Mutating an antibody Fv against Microbacterium PqqD

The antibody covered a surface of coenzyme PQQ synthesis protein D (PqqD) from Microbacterium where an exposed strand ran beside a largely hydrophobic pocket formed by helices and a loop. Acidic and small polar side chains lay around its rim.

Target sequence: MSGYRISPHTAWIEASEHDGPDHVVWAAHLGSGAQFEFTDTGWLIWMLLSDGIGDARALATELARIHAELGAEASRSPFDESTVSAFLADLLADGLVVIDV

Starting antibody: VH: QVQLVESGGGVVRPGRSLRLSCAASGFTLSNYPMNWVRQAPGKGLEWVAYINNLGDEKYYRDSVKGRFTISRDDSKNTLYLQMNSLRTEDTAVYYCARLPHLFPVTRLDGYDLDVWGLGTTVTVSS VL: DIVMTQSPLSLSVTPGEPASISCRSSQSLLLLMDSNSLDWYLQKPGHSPQLLIYLASNRASGVPDRFSGSGSGTEYTLKISRVEAEDVGVYYCMQNLELPITFGQGTKLEIK

Structure prediction before any mutation:
Amino acid sequence: MSGYRISPHTAWIEASEHDGPDHVVWAAHLGSGAQFEFTDTGWLIWMLLSDGIGDARALATELARIHAELGAEASRSPFDESTVSAFLADLLADGLVVIDV
Amino acid sequence: QVQLVESGGGVVRPGRSLRLSCAASGFTLSNYPMNWVRQAPGKGLEWVAYINNLGDEKYYRDSVKGRFTISRDDSKNTLYLQMNSLRTEDTAVYYCARLPHLFPVTRLDGYDLDVWGLGTTVTVSS
Amino acid sequence: DIVMTQSPLSLSVTPGEPASISCRSSQSLLLLMDSNSLDWYLQKPGHSPQLLIYLASNRASGVPDRFSGSGSGTEYTLKISRVEAEDVGVYYCMQNLELPITFGQGTKLEIK
Repeated sequence: MSGYRISPHTAWIEASEHDGPDHVVWAAHLGSGAQFEFTDTGWLIWMLLSDGIGDARALATELARIHAELGAEASRSPFDESTVSAFLADLLADGLVVIDV
Repeated sequence: QVQLVESGGGVVRPGRSLRLSCAASGFTLSNYPMNWVRQAPGKGLEWVAYINNLGDEKYYRDSVKGRFTISRDDSKNTLYLQMNSLRTEDTAVYYCARLPHLFPVTRLDGYDLDVWGLGTTVTVSS
Repeated sequence: DIVMTQSPLSLSVTPGEPASISCRSSQSLLLLMDSNSLDWYLQKPGHSPQLLIYLASNRASGVPDRFSGSGSGTEYTLKISRVEAEDVGVYYCMQNLELPITFGQGTKLEIK
């Protein structure tokens, strides 16, 4: 099973460290110049990726744990492996992440 | 350019079968959960079926359970809806769709968060 | 099943004037802190649905600034600050928190 990691061609910062809002990441693809803003749950999954959690199942598990810790009452976690895999595939297609071998 | 194109619609009598196809281009279909959504003439949108990205979980609206089967062929990058025992109330435009994800991201240069096909018309009439 | 209720079902607006559409869910759509699993679509006449707003408040790429979404929990609003002729069509809210995925009844927007 392949994991993902942030591409070396991705520059990113937490907005709060640069006079921006909390729970926001600003990212850019250095090759294409495409710019991205990740907020809320998008910020959270990016920070988990930046911490080295790049496997979709592991990401989904950690997201589900955080969701439960905040007292969520959903009948199941909306953060399953399938949902996470789809987002990672989008990030891969955008060149923001690479497959971690 | 990401795209979904449905085909296989037509006019059939009640009790007959149709198989809808949805060809995906510009993305790998098996990386995403996929849905069929329909719209009866002059009516609103109605979800029909779901398949997860692994293909091992499938869900259907109650009115089509046991009659419709969602599937895909990863080698052809194509989603299917097998529709058996068709009824007049199944008459609709059928869309295949990749729906938005749960992770907010704003792209300054544009990005397709969702993809809908053009739709294919199924008419079930006697 | 989560029931989605839109109001109004029909709306007639003078060009340049604001419009507002509400959507109510039978249960909370909250995912986390500020993310709610509520999307807004516009279906223009003769076209497939087009995403406007996802997760309650996030504009899809290419959607004009005059569209904004707000709300949380069980109550959501789509606002158009200045309606234009190209905005005509049927607006749907959709929840994707739980299966079955459900839509509101639709709101038809017309120009006076």

Numbering runs sequentially along each chain, without an antibody scheme. Antibody residues are marked VH or VL, and all others belong to the target. At the start, CDR-H3 ran along the strand from Gln35 to Thr39 and placed VH Phe103 in the pocket, while CDR-L1 lay near Asp40 and His67.

Each variant was made from and compared with the template, meaning the best design up to that point. All structures and binding effects were computed, and only experiments could confirm them.

1. VH L108I, in CDR-H3, was predicted to bind more weakly. Isoleucine lay against Gln35 and paired with its backbone, just as leucine had. The contacts did not explain the loss, and the starting design remained the template.

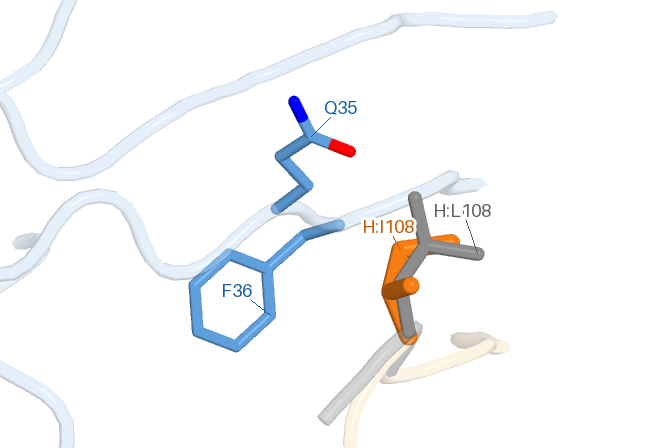
VH L108I beside Gln35 and Phe36, with the old side chain gray, the new one orange and target residues blue. The close-ups each come from a single predicted structure, whose polar contacts are dashed; the discussion ignores those that don't recur across predictions.

2. With VL M33F in CDR-L1 and VL L97Y in CDR-L3, the modelled interaction got stronger. Phenylalanine kept methionine's contacts with His23 and Asp40 and also reached Trp43 and Leu44. Tyrosine exchanged leucine's contact with Pro78 for a place against His67, to which it hydrogen-bonded. A broad ring plausibly suited the hydrophobic patch, and a hydroxyl the histidine, but neither mutation was tested alone. Both entered the template.

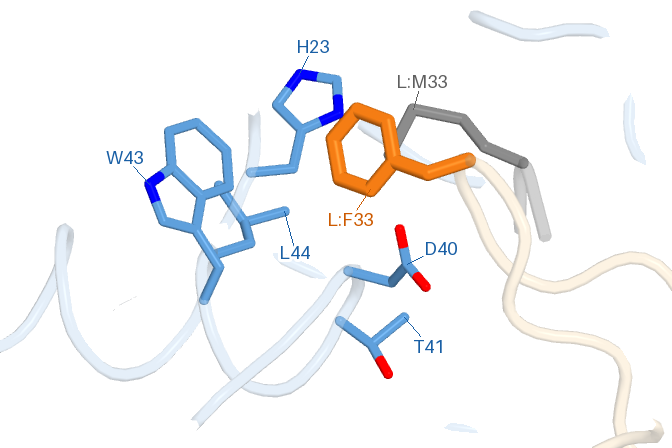
VL M33F with target His23, Asp40, Trp43 and Leu44.

3. VH Y111H, in CDR-H3, left predicted binding about the same. Tyrosine had only grazed Asp94, whereas histidine formed a hydrogen bond with it. Such a bond replaces bonds to water, which may be why it brought no clear benefit. The template kept tyrosine.

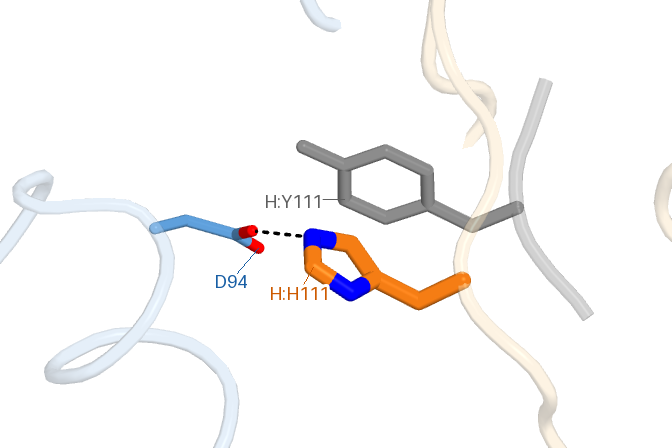
VH Y111H next to target Asp94.

4. The predicted effect of VH L102M with VH D109I, both in CDR-H3, was strongly negative. Methionine preserved the backbone hydrogen bond to Thr41 and the contact with Pro78, but lost leucine's contacts with Phe79 and Thr83. Neither residue at VH 109 touched the target steadily. Poorer packing or an indirect effect of removing the aspartate could have been responsible, and both mutations were dropped.

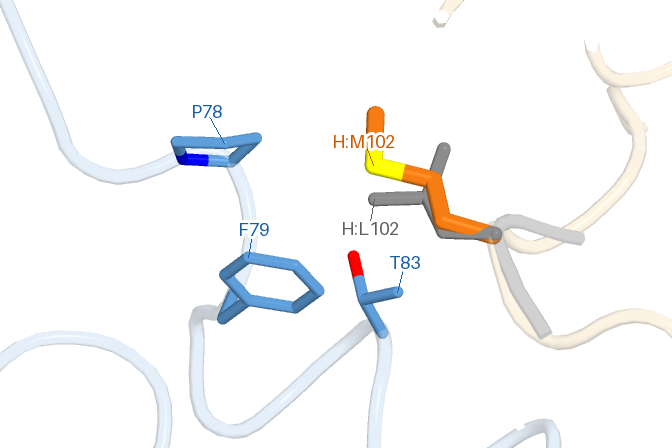
VH L102M with target Pro78, Phe79 and Thr83.

5. A variant carrying VH L102V and VH D109K was predicted to bind far more weakly. It could not be placed reliably on the target, so its contacts offered no explanation. Valine shortened a side chain that had reached Pro78, Phe79 and Thr83, and lysine reversed a charge, but their separate effects were unknown. The template stood.

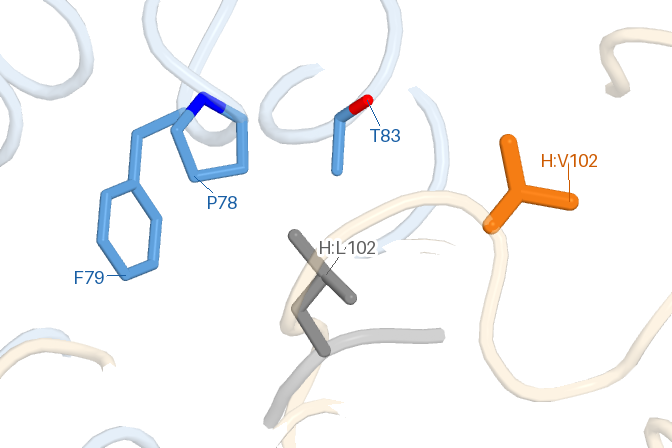
VH L102V, laid onto the template's pose, near target Pro78, Phe79 and Thr83.

6. Pairing VH L102I with VL S35D, in CDR-L1, made the modelled interaction weaker. Isoleucine retained leucine's packing partners but lost the backbone hydrogen bond to Thr41. Aspartate hydrogen-bonded to Thr41 as serine had, yet brought a negative charge close to Asp40. Either the missing bond or charge repulsion could have accounted for the decline, and neither mutation was kept.

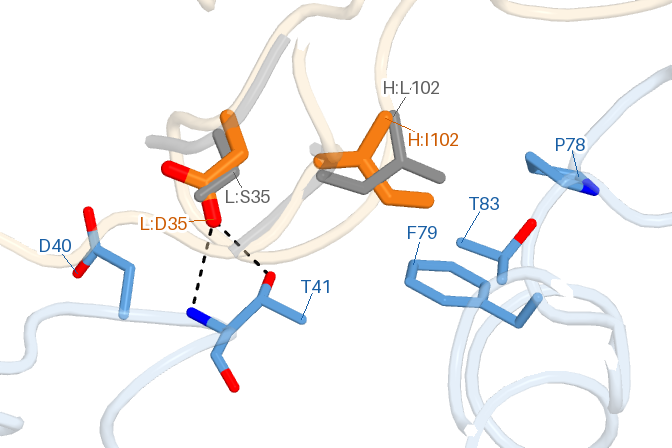
VH L102I and VL S35D with target Asp40, Thr41, Pro78, Phe79 and Thr83.

7. VH P104L in CDR-H3 and VL L32F in CDR-L1 together had a neutral predicted effect. The new leucine maintained backbone pairing with Thr39 and added a backbone hydrogen bond to Thr41. Phenylalanine kept the contacts with Thr41, Ile66, Leu70 and Phe79 and extended to Leu44, Leu63 and His67. Losses elsewhere, including the contact between VH Leu102 and Thr83, may have offset these gains. The template was unchanged.

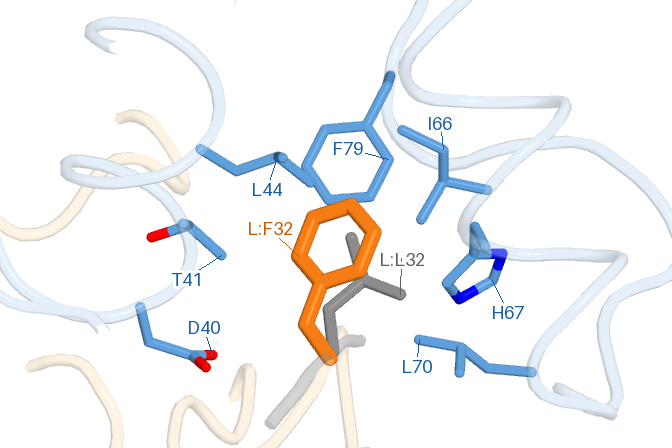
VL L32F among target Thr41, Leu44, Ile66, His67, Leu70 and Phe79.

8. For VH N53H in CDR-H2 combined with VH F103Y in CDR-H3, the predicted effect was negative. Histidine hydrogen-bonded to Ser82 and spread to Glu81 and Ser85. Tyrosine stayed in the pocket and bonded to Thr83, but lost phenylalanine's contacts with Gly42 and Leu63. Burying a hydroxyl among nonpolar side chains may have been costly, although the pairing left the cause uncertain. Both were set aside.

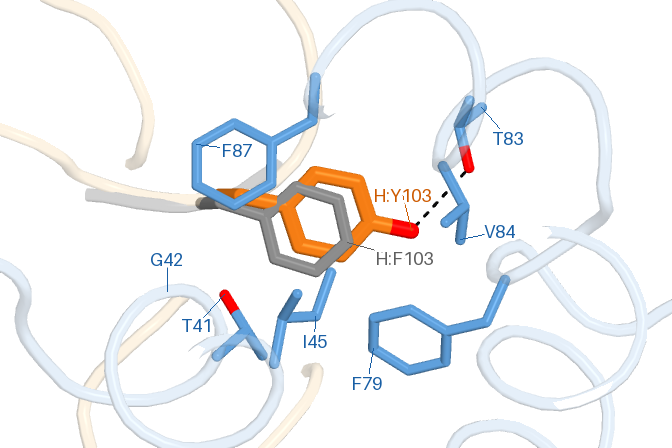
VH F103Y among target Ile45, Phe79, Thr83, Val84 and Phe87.

9. VL L32H weakened the modelled interaction. Histidine gave up leucine's contacts with Ile66 and Phe79, touched Leu44 and hydrogen-bonded to Asp40. Its neighbour, VL Phe33, also came away from Trp43 and Leu44. The polar ring seemed to draw the loop toward the acidic rim at the expense of hydrophobic packing, and leucine stayed in the template.

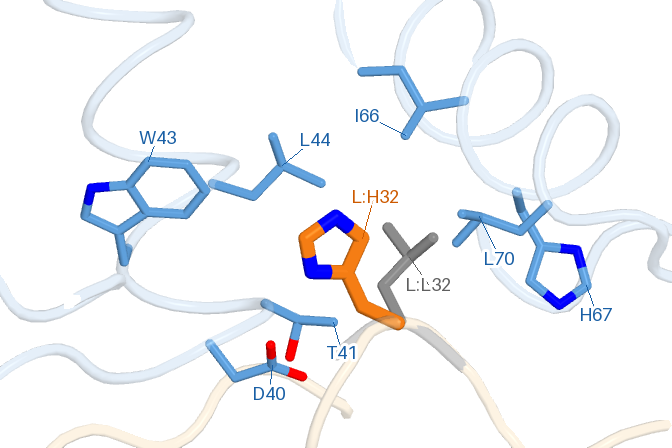
VL L32H with target Asp40, Trp43, Leu44, Ile66 and Leu70.

10. The VH F103M variant was predicted to bind more weakly. Methionine still met Ile45, Phe79, Val84 and Phe87 and picked up Thr83, but no longer touched Thr41, Gly42 or Leu63. VL Ser35 also lost its hydrogen bonding to Thr41. A slender, flexible chain probably filled the pocket less well than the flat ring, which was retained.

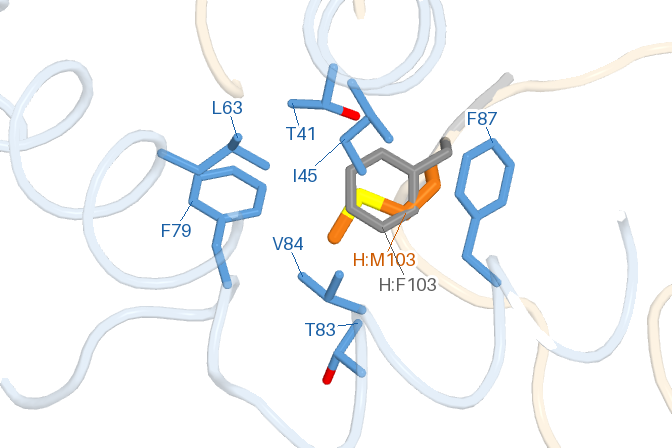
VH F103M among target Thr41, Ile45, Leu63, Phe79, Val84 and Phe87.

11. VH P104N had a positive predicted effect. Asparagine preserved proline's backbone pairing with Thr39, settled against that residue, and hydrogen-bonded to Thr41 through both backbone and side chain. Unlike proline, it has a backbone NH and a polar side chain, which likely suited these threonines. Leucine had also made a backbone bond to Thr41 in variant 7, so that bond did not guarantee a gain. This variant became the template.

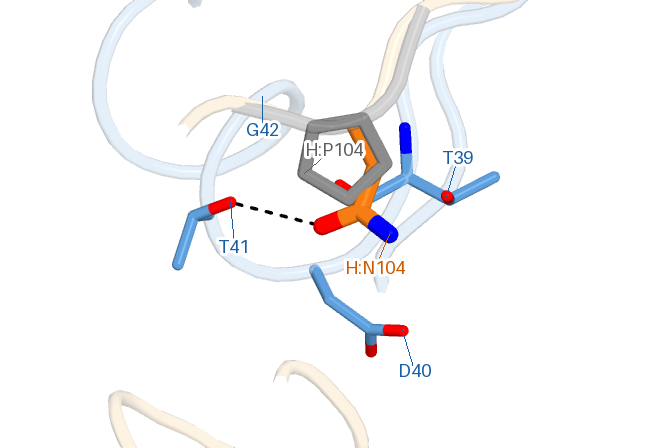
VH P104N beside target Thr39, Asp40, Thr41 and Gly42.

12. With VH N53S, the modelled interaction was essentially unchanged. Serine, like asparagine, touched Ser82 and hydrogen-bonded to it, and it added a bond through its backbone. Either small polar residue appeared adequate at this edge of the site. Asparagine remained.

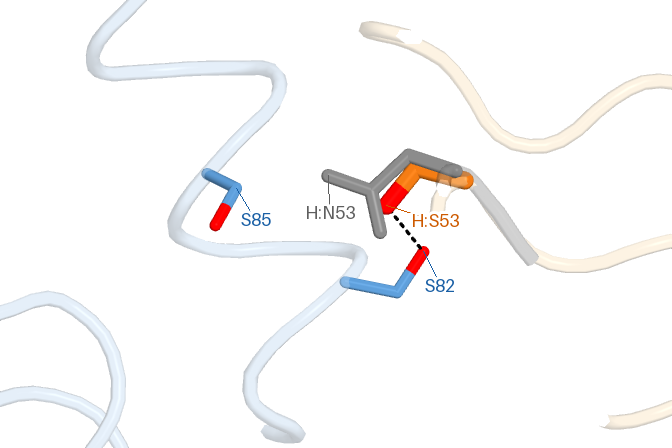
VH N53S near target Ser82 and Ser85.

13. VH L102P was predicted to bind more tightly. Proline kept the backbone hydrogen bond to Thr41 and the contact with Thr83, while trading Pro78 for Phe79. In CDR-H1, VH Asn31 gained backbone hydrogen bonds to Ser85 and Ala86. Proline restricts backbone rotation and may have held CDR-H3 in a suitable shape, which methionine, valine and isoleucine could not do in the same way, though those had come with other mutations on an earlier template. Proline was carried forward.

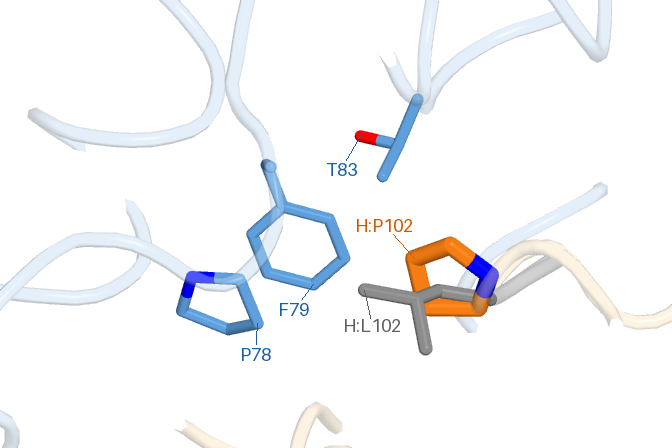
VH L102P with target Pro78, Phe79 and Thr83.

14. VL F33Y made no clear difference to predicted binding. Tyrosine covered His23, Asp40 and Trp43 as phenylalanine did in this template, and also touched Leu44. The shared aromatic ring probably did the work, since the hydroxyl found no bonding partner on the target. The template kept phenylalanine.

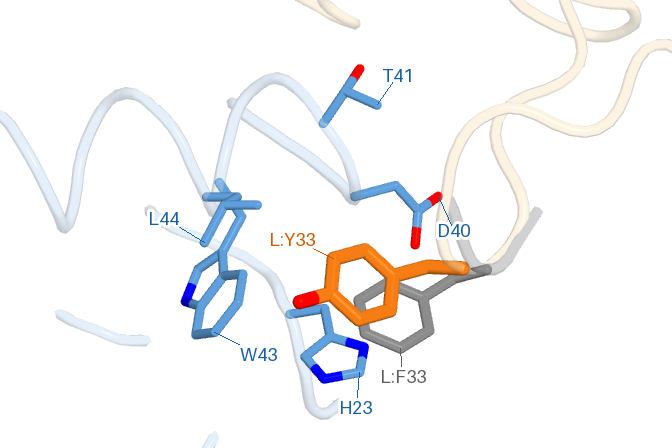
VL F33Y with target His23, Asp40, Trp43 and Leu44.

15. The predicted effect of VH N31D, in CDR-H1, was neutral. Aspartate reproduced asparagine's hydrogen bonds to Ser85 and Ala86 and its contact with Ala89. Those bonds came from the antibody backbone, which may explain why the added charge mattered little. The mutation was not adopted.

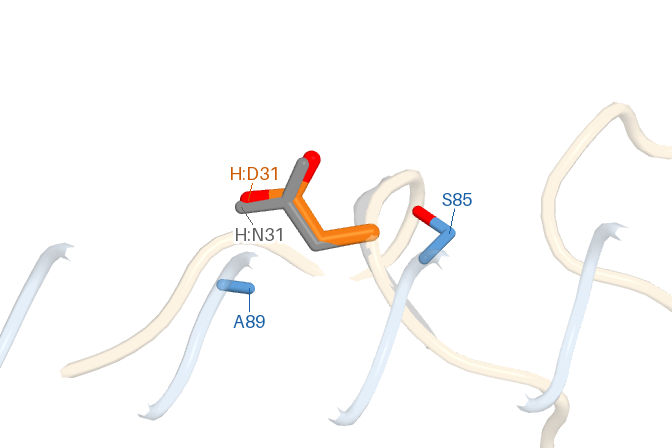
VH N31D near target Ser85 and Ala89.

16. Combining VL L31Y in CDR-L1 with VL E98S in CDR-L3 left the modelled interaction about as strong as before. Tyrosine remained against Pro78 and Phe79 but lost leucine's contact with Thr41. Serine only brushed Ser75, to which glutamate had hydrogen-bonded. Those bonds may have been worth little, or new contacts such as VH Pro102 against Pro78 may have compensated. Neither mutation was retained.

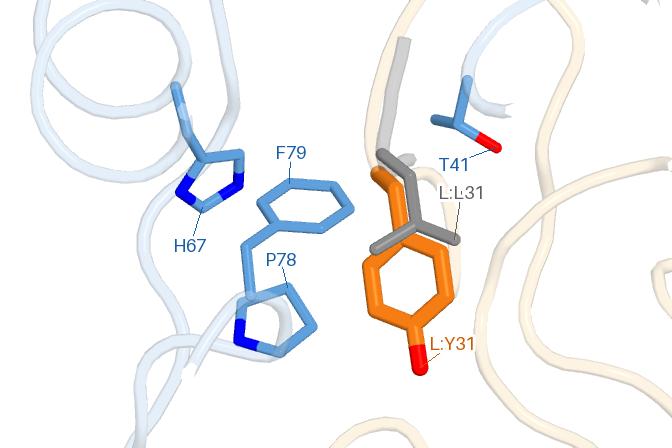
VL L31Y with target Thr41, His67, Pro78 and Phe79.

17. VH L108V was predicted to bind about as tightly as the template. Valine kept the contact with Gln35 and restored backbone pairing that leucine no longer made at this stage. Valine and isoleucine both branch next to the backbone, so branching alone was an unlikely explanation for variant 1, although the templates differed. Leucine stayed.

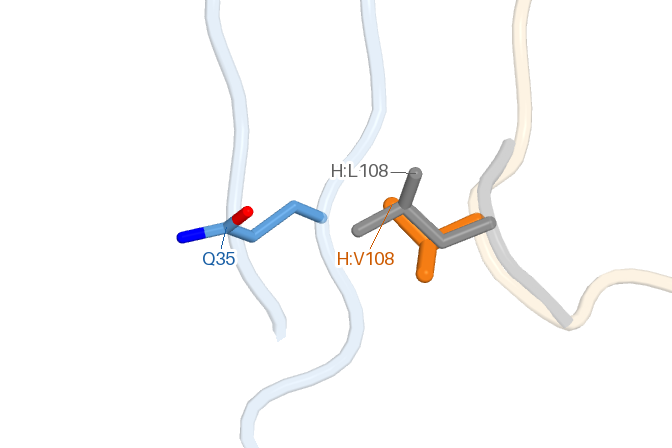
VH L108V beside target Gln35.

18. With VH N52R in CDR-H2 and VH R107N in CDR-H3, the modelled interaction got weaker. The new arginine made fuller contact with Ser82. Asparagine at VH 107 still lay against Phe36, but the salt bridge to Asp94 was gone, as were the backbone bonds from VH Asn31 to Ser85 and Ala86. Losing the charge pair was a plausible cause, though it was not tested alone. The template stood.

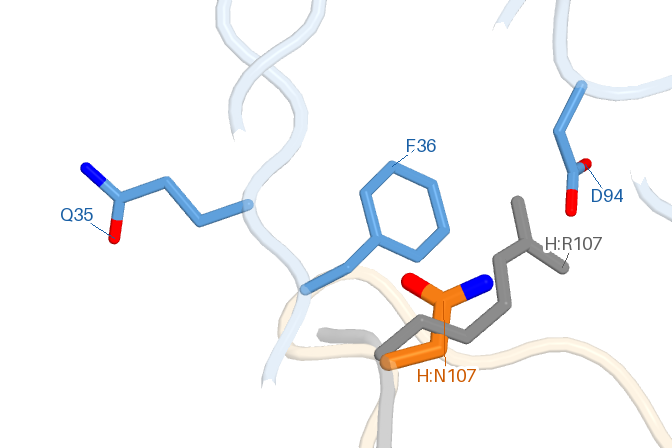
VH R107N with target Gln35, Phe36 and Asp94.

The best design overall was variant 13, which carried VH L102P, VH P104N, VL M33F and VL L97Y. It was predicted to bind far more tightly than the starting antibody, and its interface was modelled with confidence.

Final antibody: VH: QVQLVESGGGVVRPGRSLRLSCAASGFTLSNYPMNWVRQAPGKGLEWVAYINNLGDEKYYRDSVKGRFTISRDDSKNTLYLQMNSLRTEDTAVYYCARLPHPFNVTRLDGYDLDVWGLGTTVTVSS VL: DIVMTQSPLSLSVTPGEPASISCRSSQSLLLLFDSNSLDWYLQKPGHSPQLLIYLASNRASGVPDRFSGSGSGTEYTLKISRVEAEDVGVYYCMQNYELPITFGQGTKLEIK

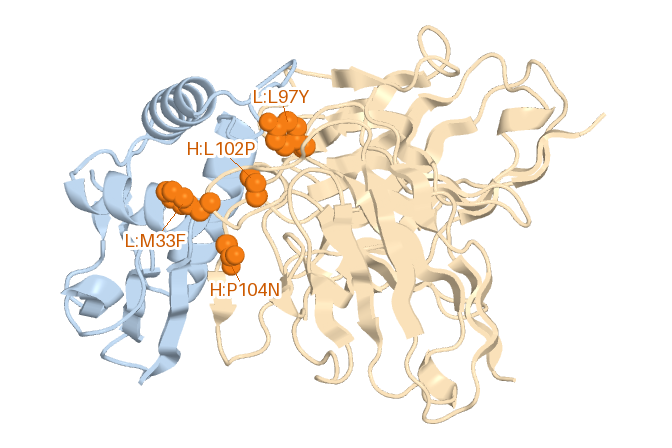
The whole final complex, with PqqD pale blue, the antibody pale orange and side chains that differ from the start as orange spheres.

The predictions favored an interface centred on CDR-H3, with phenylalanine at VH 103 filling the pocket lined by Ile45, Leu63, Phe79, Val84 and Phe87. On either side, they favored a rigid proline at VH 102 and a hydrogen-bonding asparagine at VH 104, the only gains traced to single mutations. In the final model, VH Asn104 bonded to Thr39 and Thr41 through its backbone alone. Farther along, VH Thr106 paired with the backbone of Glu37, and VH Arg107 supplied a positive charge opposite Asp94.

On the light chain, they favored a hydrophobic residue at VL 32, an aromatic ring at VL 33 against Trp43 and, introduced together with that ring, tyrosine at VL 97 beside His67. VH 31, VH 53 and VH 111 each accepted a similar polar or aromatic residue with little predicted change.

The predictions argued against methionine at VH 103 and histidine at VL 32. With less certainty, because the mutations came in pairs, they also argued against adding a hydroxyl at VH 103, placing another negative charge near Asp40, replacing VH Asp109 and giving up the salt bridge to Asp94.